Nanobody substitutions against a mycobacterial condensation domain

A tryptophan, with its large, flat indole ring, marks this site on a condensation domain-containing protein from Mycolicibacterium mucogenicum. It sits on a helix of mixed polar and nonpolar residues, beside a proline-containing loop. The binder is a 122-residue nanobody.

Target: MADHRAEAATQSLIRRLDLSEEVYASFGSFVGYCVRTAGRIDVAAMTRALAQLRSCYPVLATRIVPLGNGRHAMTAERDDADPTYVTVTSGRGSPPVRGLTMRQQDQVCAVHIAEGEGETTVAFFTHHSVADGQHSLVLLTQLWSMYTDIVAGRPSPAVAPHPYPESAEALLLARGYLDADRAH

Starting design: QVQLVESGGGSVQPGGSLRLSCVVSGYTSNINRVGWFRQVPGKGLEWVSGIFRYGGFTYYADSVKGRFTISQDNAKNTVYLQMNSLKPEDTAMYYCAAEEMDLSRPGEYDYWGKGTQVTVSS

This is the structural model for those sequences.
């Protein structure tokens, strides 16, 4: 019983969170940026742009799941879970961004589009364990670039496989011993 | 103010190679990506290739994929376009362009160089 669940979780396991990351996982903390733009957003293009961004940064396609001892792990996206990455609201006034609820075990990033009269609010969210505020700004600008290319009919970036990032603690331990050899 | 200067153009026979350079100067810390465009006289601009400054992701138009390679040296604020297996249809004025980071709008290429000529002929 427990062994099958543990084996399935281990099969999708990327790594356990380190202590600095556990603070954000304990509160389910997301970083959000809201921007206003003129006109409407092509929701299909934004959906494709966010999918492309997640392909460039595989960490954005992960989950933060509990391990049962107060700790968490980063796991790969599962085929049997299909979270909605782009959501849309419409109506008079500013739709409430504060009413948006995301679960870190379902997704670590999202875009919310709030359509208004002649203006649209775009909110980009990332889990604090996978992107800090400055990294989230870079990601948002790249998302805009990919969106523009899709609308213009330009090709998507070529994606080379990237390893998932190591925790800072694991990298220092492993690289310090493995990097005893000179320059790599 | 951001400035872009292309170099490395010239004449080459079909099958030959050239390496273009684009030096980006000024307030370069706000540059999100650099792209290459080309233009044959009397025709519109054709996007050729692009590279994101952060992450280094590259992309290419289908007409050049496998023959052209874009790269960057961020310490020198320079972007390169290695053009191999050149064909007469690659003859054009080549421009580099830079996209500024701007969170308030979809990305646009804000800054353009003056271009460098590439001629491929027997």
């Amino acid at each position: 019983m427990a062994d099958h669940r543990a084996e399935a979780a281990t099969q999708s396991l990327i790594r356990r969170l380190d202590l600095s990351e556990e603070v954000y996982a304990s509160f389910g903390s997301f970083v959000g940026y809201c921007v206003r733009t003129a006109g409407r957003i092509d929701v299909a293009a934004m959906t494709r742009a966010l999918a492309q961004l997640r392909s460039c940064y595989p960490v954005l396609a992960t989950r933060i799941v509990p391990l049962g001892n107060g700790r968490h792990a980063m796991t790969a996206e599962r085929d049997d879970a299909d979270p909605t990455y782009v959501t849309v609201t419409s109506g008079r006034g500013s739709p409430p961004v504060r009413g948006l609820t995301m679960r870190q075990q379902d997704q670590v990033c999202a875009v919310h589009i709030a359509e208004g009269e002649g203006e649209t609010t775009v909110a980009f969210f990332t889990h604090h364990s996978v992107a800090d505020g400055q990294h989230s700004l870079v990601l948002l600008t790249q998302l805009w670039s990919m969106y523009t290319d899709i609308v213009a009919g330009r090709p998507s970036p070529a994606v080379a496989p990237h390893p998932y990032p190591e925790s800072a603690e694991a990298l220092l331990l492993a690289r310090g011993y493995l990097d005893a050899d000179r320059a790599h | 103010q951001v400035q872009l200067v292309e170099s490395g153009g010239g004449s080459v026979q079909p099958g030959g190679s050239l390496r273009l350079s684009c030096v980006v100067s000024g307030y370069t810390s706000n540059i999100n990506r650099v792209g290459w465009f080309r233009q044959v006289p009397g025709k519109g601009l054709e996007w050729v290739s692009g590279i994101f400054r952060y992450g280094g992701f590259t992309y290419y138009a289908d007409s050049v994929k496998g023959r052209f390679t874009i790269s960057q040296d961020n310490a020198k604020n320079t972007v390169y376009l290695q053009m191999n297996s050149l064909k007469p249809e690659d003859t054009a004025m080549y421009y580099c362009a830079a996209e500024e980071m701007d969170l308030s709008r979809p990305g646009e290429y804000d800054y353009w160089g003056k271009g460098t000529q590439v001629t491929v002929s027997s």

Every structure and binding outcome here is computed, not measured. Residues are numbered sequentially along each chain, without an antibody numbering scheme. Each trial makes substitutions in the binder and is compared with the best design so far.

Trial 1. Problem: What does R105Q, which removes a positive charge from CDR3, do? Solution: The variant is a poorer predicted binder. The arginine only grazes target W144, and the glutamine grazes W144 and T37. Binder Y59 even gains a hydrogen bond to target D149, so the contacts do not explain the decline.

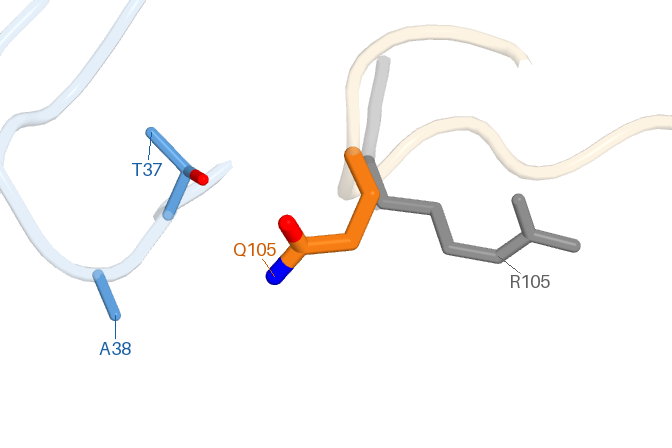
R105Q near target T37 and A38, with the old side chain gray, the new one orange and target residues blue. These views use one predicted model apiece and draw its polar contacts as dashes; the description keeps to bonds found in a majority of the models.

Trial 2. Problem: How do Y54Q in CDR2 and S104H and G107F in CDR3 fare together? Solution: They are predicted to be very harmful, leaving no reliable placement on the target. Originally, Y54 rests against target Y57 and V138, S104 brushes R36 and T37, and the G107 backbone hydrogen-bonds to T148. This trial cannot apportion the blame.

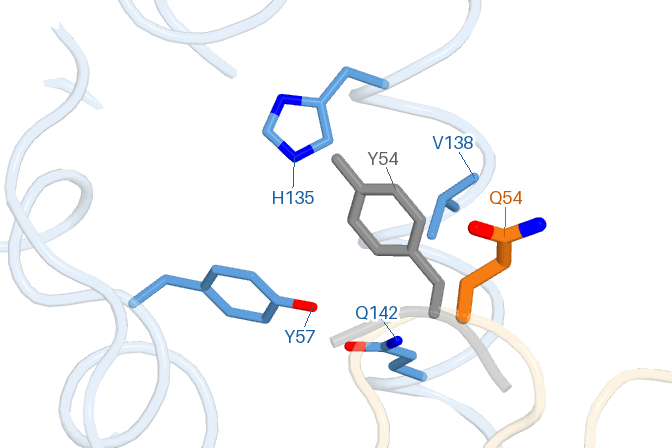
Y54Q with target Y57, H135, V138 and Q142.

Trial 3. Problem: What if R105E reverses the charge at that CDR3 position? Solution: This design is predicted to bind worse. The glutamate makes no lasting target contact, although the bond from binder Y59 to target D149 reappears. Since neutral and acidic replacements both fall short, arginine may contribute through long-range electrostatics or the shape of its loop.

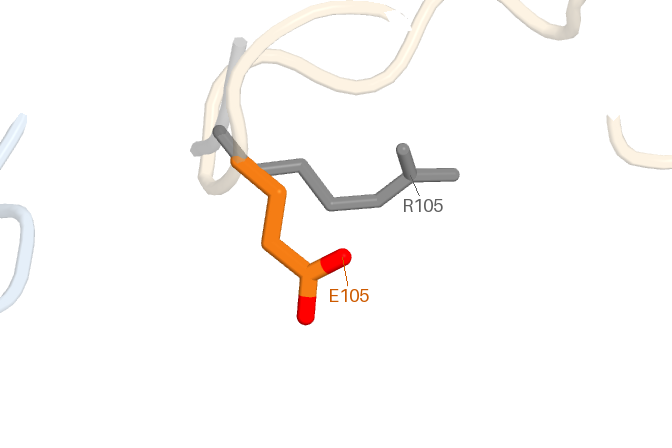
R105E, with no target residue near enough to draw.

Trial 4. Problem: What follows when F52L exchanges a CDR2 ring for a branched chain? Solution: Predicted binding is much worse, and the complex becomes uncertain. Phenylalanine lies against Q142, S145 and M146 on the target helix. Leucine is also nonpolar, but presumably covers this patch less well and offers nothing in compensation.

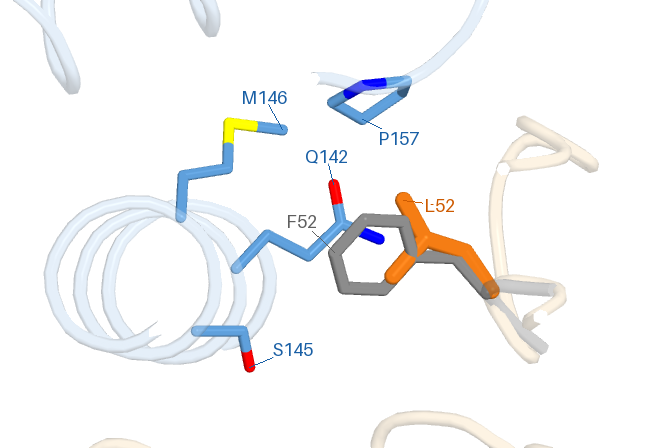
F52L laid onto the earlier design's pose, with target Q142, S145, M146 and P157.

Trial 5. Problem: How does the design respond to E99V in CDR3? Solution: It becomes a far poorer predicted binder, with no dependable pose. The glutamate hydrogen-bonds to target S145. Valine's side chain cannot do this, so it probably deprives the serine hydroxyl of a useful partner.

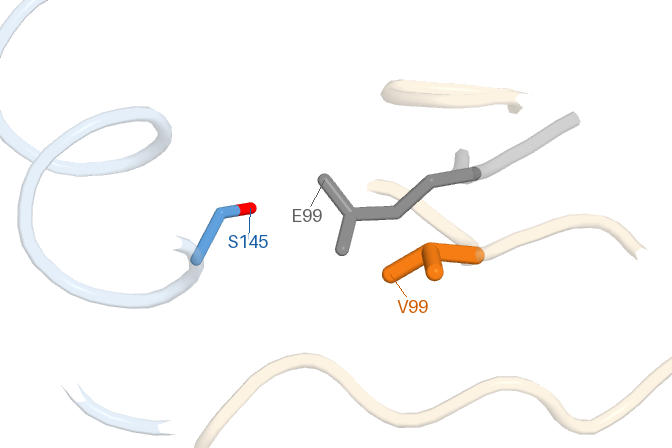
E99V with target S145.

Trial 6. Problem: What is the effect of R33T in CDR1? Solution: The substitution is predicted to be very harmful, and the binder's position becomes unclear. R33 lies against target S145 and forms a salt bridge with D149, which short, neutral threonine cannot replace. These contacts apparently outweigh any repulsion from nearby target R154.

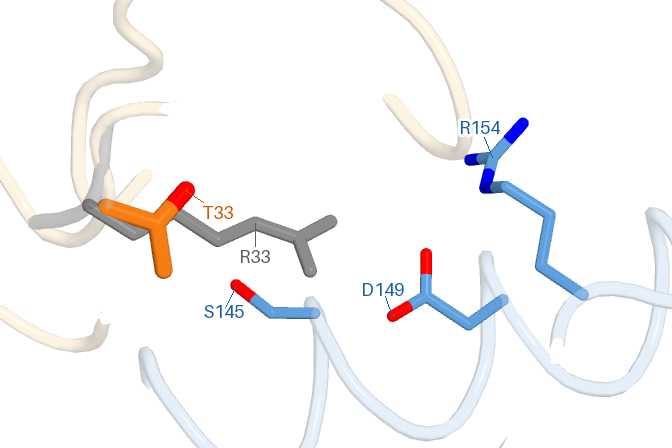
R33T laid onto the earlier design's pose, with target S145, D149 and R154.

Trial 7. Problem: What happens when Y54R brings a charge into CDR2? Solution: The variant is predicted to bind worse. Arginine keeps the contact with target V138 and the backbone hydrogen bond to Q142, but loses tyrosine's packing against target Y57. Binder Y59 again bonds to target D149. A charged group may be poorly suited to this largely nonpolar spot.

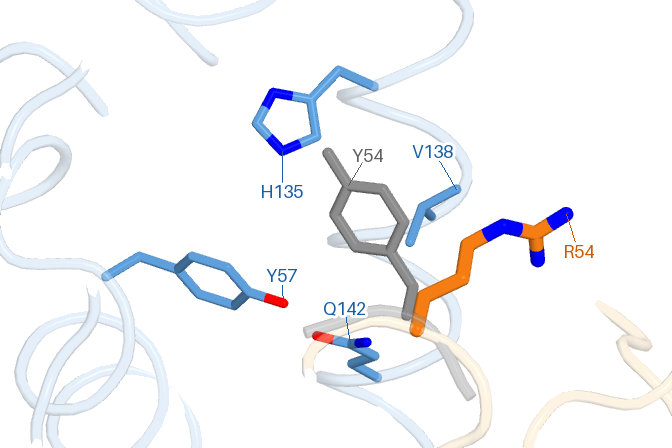
Y54R with target Y57, H135, V138 and Q142.

Trial 8. Problem: What comes of combining R33G, G55Q and P106G, one in each CDR? Solution: The result is a much poorer predicted binder that settles into no trustworthy pose. R33G removes the salt bridge to target D149, and P106G removes a rigid ring lying against W144 and Y147. G55Q enlarges a residue that only skims target Y57. Trial 6 makes the lost arginine a suspect, but no substitution is isolated here.

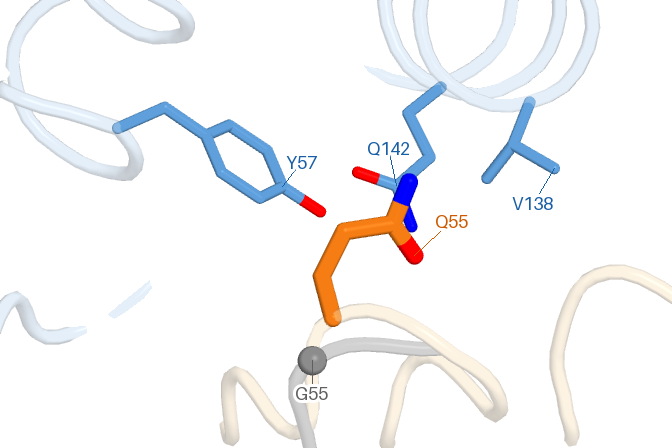
G55Q laid onto the earlier design's pose, with target Y57, V138 and Q142.

Trial 9. Problem: How does a polar amide fare in CDR2, with F52Q? Solution: It is predicted to be harmless, leaving the design about level. Glutamine still touches target Q142 and hydrogen-bonds to T141 and S145. The pose shifts: binder F57 gains target Q142 and M146, and binder M101 reaches W144. Meanwhile, binder Y54 loses V138 and its bond to Q142, and binder Y59 leaves S156. New bonds and repacking may offset the missing ring in a way leucine could not. The starting design stays.

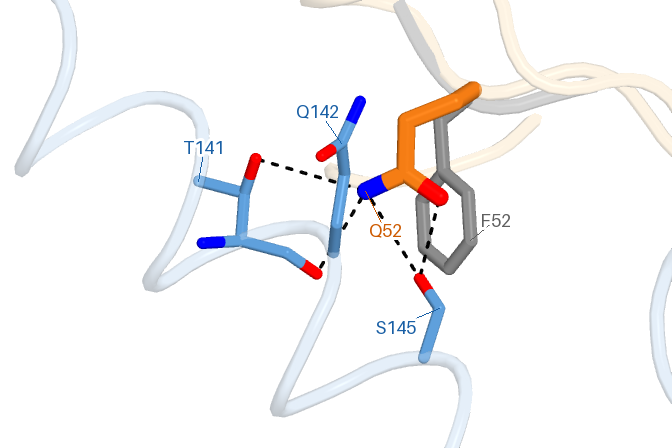
F52Q with the old binder laid onto the new pose, showing target T141, Q142 and S145.

Trial 10. Problem: What does the larger side chain of T58Y do in CDR2? Solution: Predicted binding worsens. The backbone-to-backbone hydrogen bond with target A158 survives, and binder Y59 bonds to target D149, but binder Y54 loses target V138. The added bulk may disturb how the loop sits.

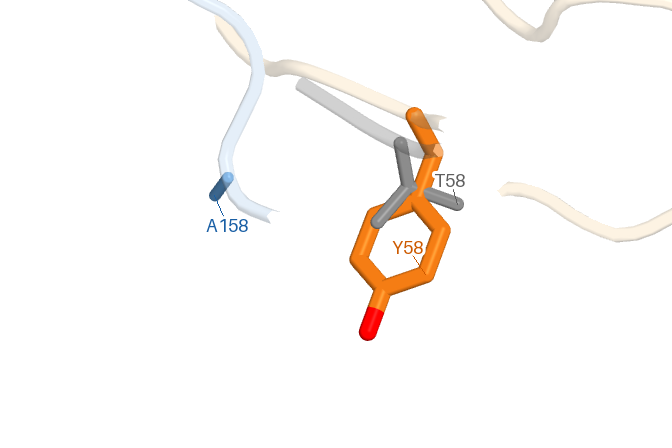
T58Y with target A158.

Trial 11. Problem: How do F57Y and Y59I in CDR2 combine with P106I in CDR3? Solution: The design is predicted to bind far worse, with no credible arrangement on the target. All the replaced residues pack at the interface: F57 against target C56, Y57 and H162, Y59 against S156 and P157, and P106 against W144 and Y147. Any of these fits could be spoiled.

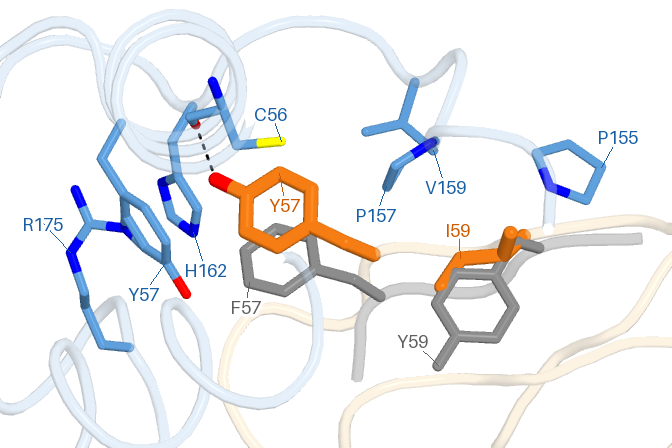
F57Y and Y59I with target C56, Y57, P155, P157 and H162.

Trial 12. Problem: What does G107F in CDR3 do alone? Solution: It makes a much poorer predicted binder, whose placement is unresolved. Glycine brings its backbone close enough to hydrogen-bond to target T148, and a phenyl ring probably obstructs that approach. This substitution could by itself account for trial 2, so the effects of Y54Q and S104H remain unknown.

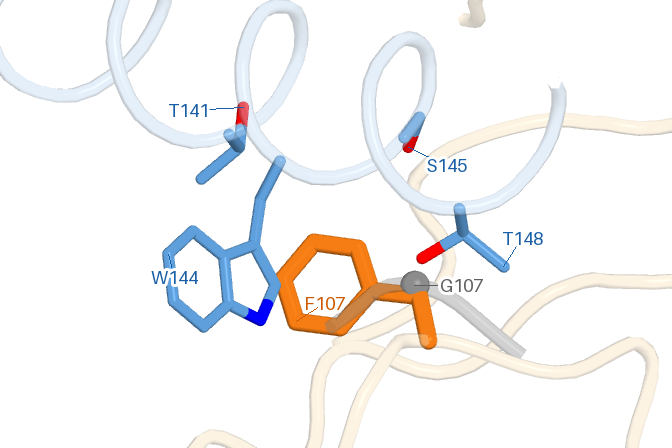
G107F with target T141, W144, S145 and T148.

Trial 13. Problem: What is the joint effect of F52Y and R53P in CDR2 and E100K in CDR3? Solution: Together they are predicted to be helpful, and they carry forward in the new best design so far. Like phenylalanine, Y52 packs against target Q142 and S145, but here it touches P157 instead of M146. Positions 53 and 100 have no stable target contact before or after, though proline may stiffen its loop and lysine changes the charge. Binder F57 gains target P157, and binder Y54 and Y59 hydrogen-bond to target H135 and D149, respectively. The D149 bond also occurs in poorer variants, and no single substitution can be credited.

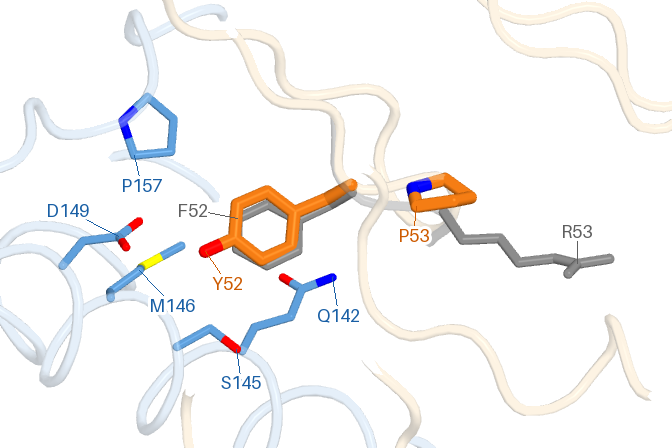
F52Y and R53P with target Q142, S145, M146, D149 and P157.

Trial 14. Problem: What happens when L103F puts a ring in CDR3? Solution: The variant is a better predicted binder, and F103 is kept. In the preceding design, leucine touches target V35, L137, L140 and T141. Phenylalanine retains L137 and L140, and its backbone hydrogen-bonds to W144, as the starting leucine's did. Binder F57 gains target V159 and binder Y59 gains P155, while binder T58 loses its bond to A158. The ring may fill this hydrophobic patch more snugly, although the contacts alone do not establish that.

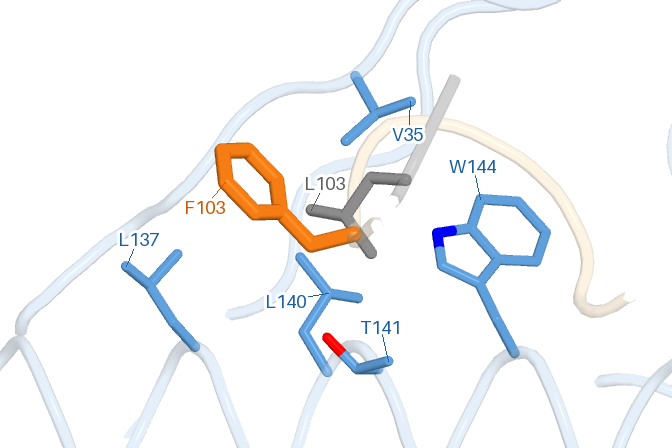
L103F with target V35, L137, L140, T141 and W144.

Trial 15. Problem: How does Y54I, a branched aliphatic residue in CDR2, fare? Solution: It is predicted to bind better and is retained. Isoleucine keeps target V138 and the backbone bond to Q142 but gives up target Y57, while binder G107 gains a backbone-to-backbone hydrogen bond with W144. Arginine also loses Y57 in trial 7, on an earlier background, so that loss is probably not decisive. A compact, nonpolar side chain seems to suit V138.

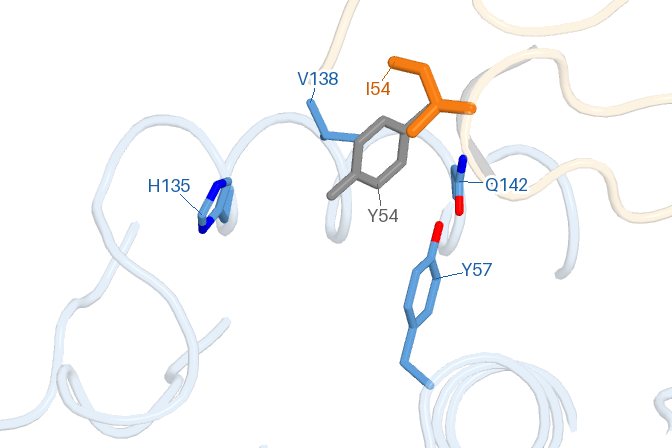
Y54I with target Y57, H135, V138 and Q142.

The best design overall carries F52Y, R53P, Y54I, E100K and L103F. It is predicted to bind far better than the start, with a confidently modelled interface in which binder Y52 also touches target M146 and binder F103 touches V35.

Final design: QVQLVESGGGSVQPGGSLRLSCVVSGYTSNINRVGWFRQVPGKGLEWVSGIYPIGGFTYYADSVKGRFTISQDNAKNTVYLQMNSLKPEDTAMYYCAAEKMDFSRPGEYDYWGKGTQVTVSS

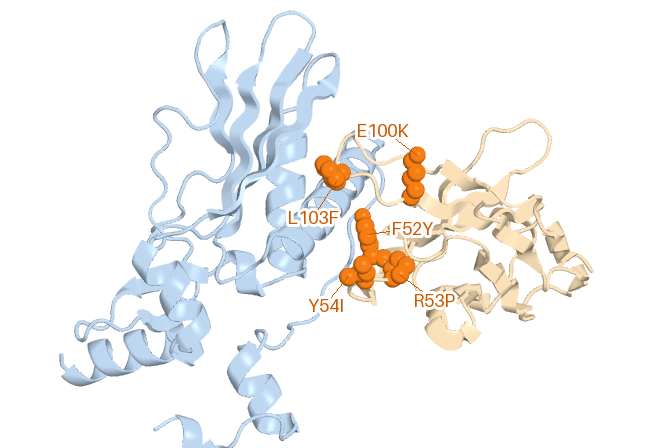
The final complex, with the target pale blue, the binder pale orange and side chains that differ from the start as orange spheres.

What does this target want from a binder? The predictions favor polar partners along its helix: binder R33 for target D149, and binder E99 for S145, which binder N32 also hydrogen-bonds. On either side they favor nonpolar packing, with phenylalanine at binder position 103 against target V35, L137 and L140, and isoleucine at 54 against V138. Position 52 accommodates an aromatic ring over target Q142, S145 and M146, or glutamine with a shifted pose. Glycine at 107 lets the backbone approach target W144 and T148. Binder W47, F57 and Y59 cover the target loop from R154 to P157, and binder P106 rests on W144, though none of these is tested alone.

The predictions weigh most heavily against R33T, F52L, E99V and G107F, and also disfavor arginine at 54, tyrosine at 58, and glutamine or glutamate in place of R105.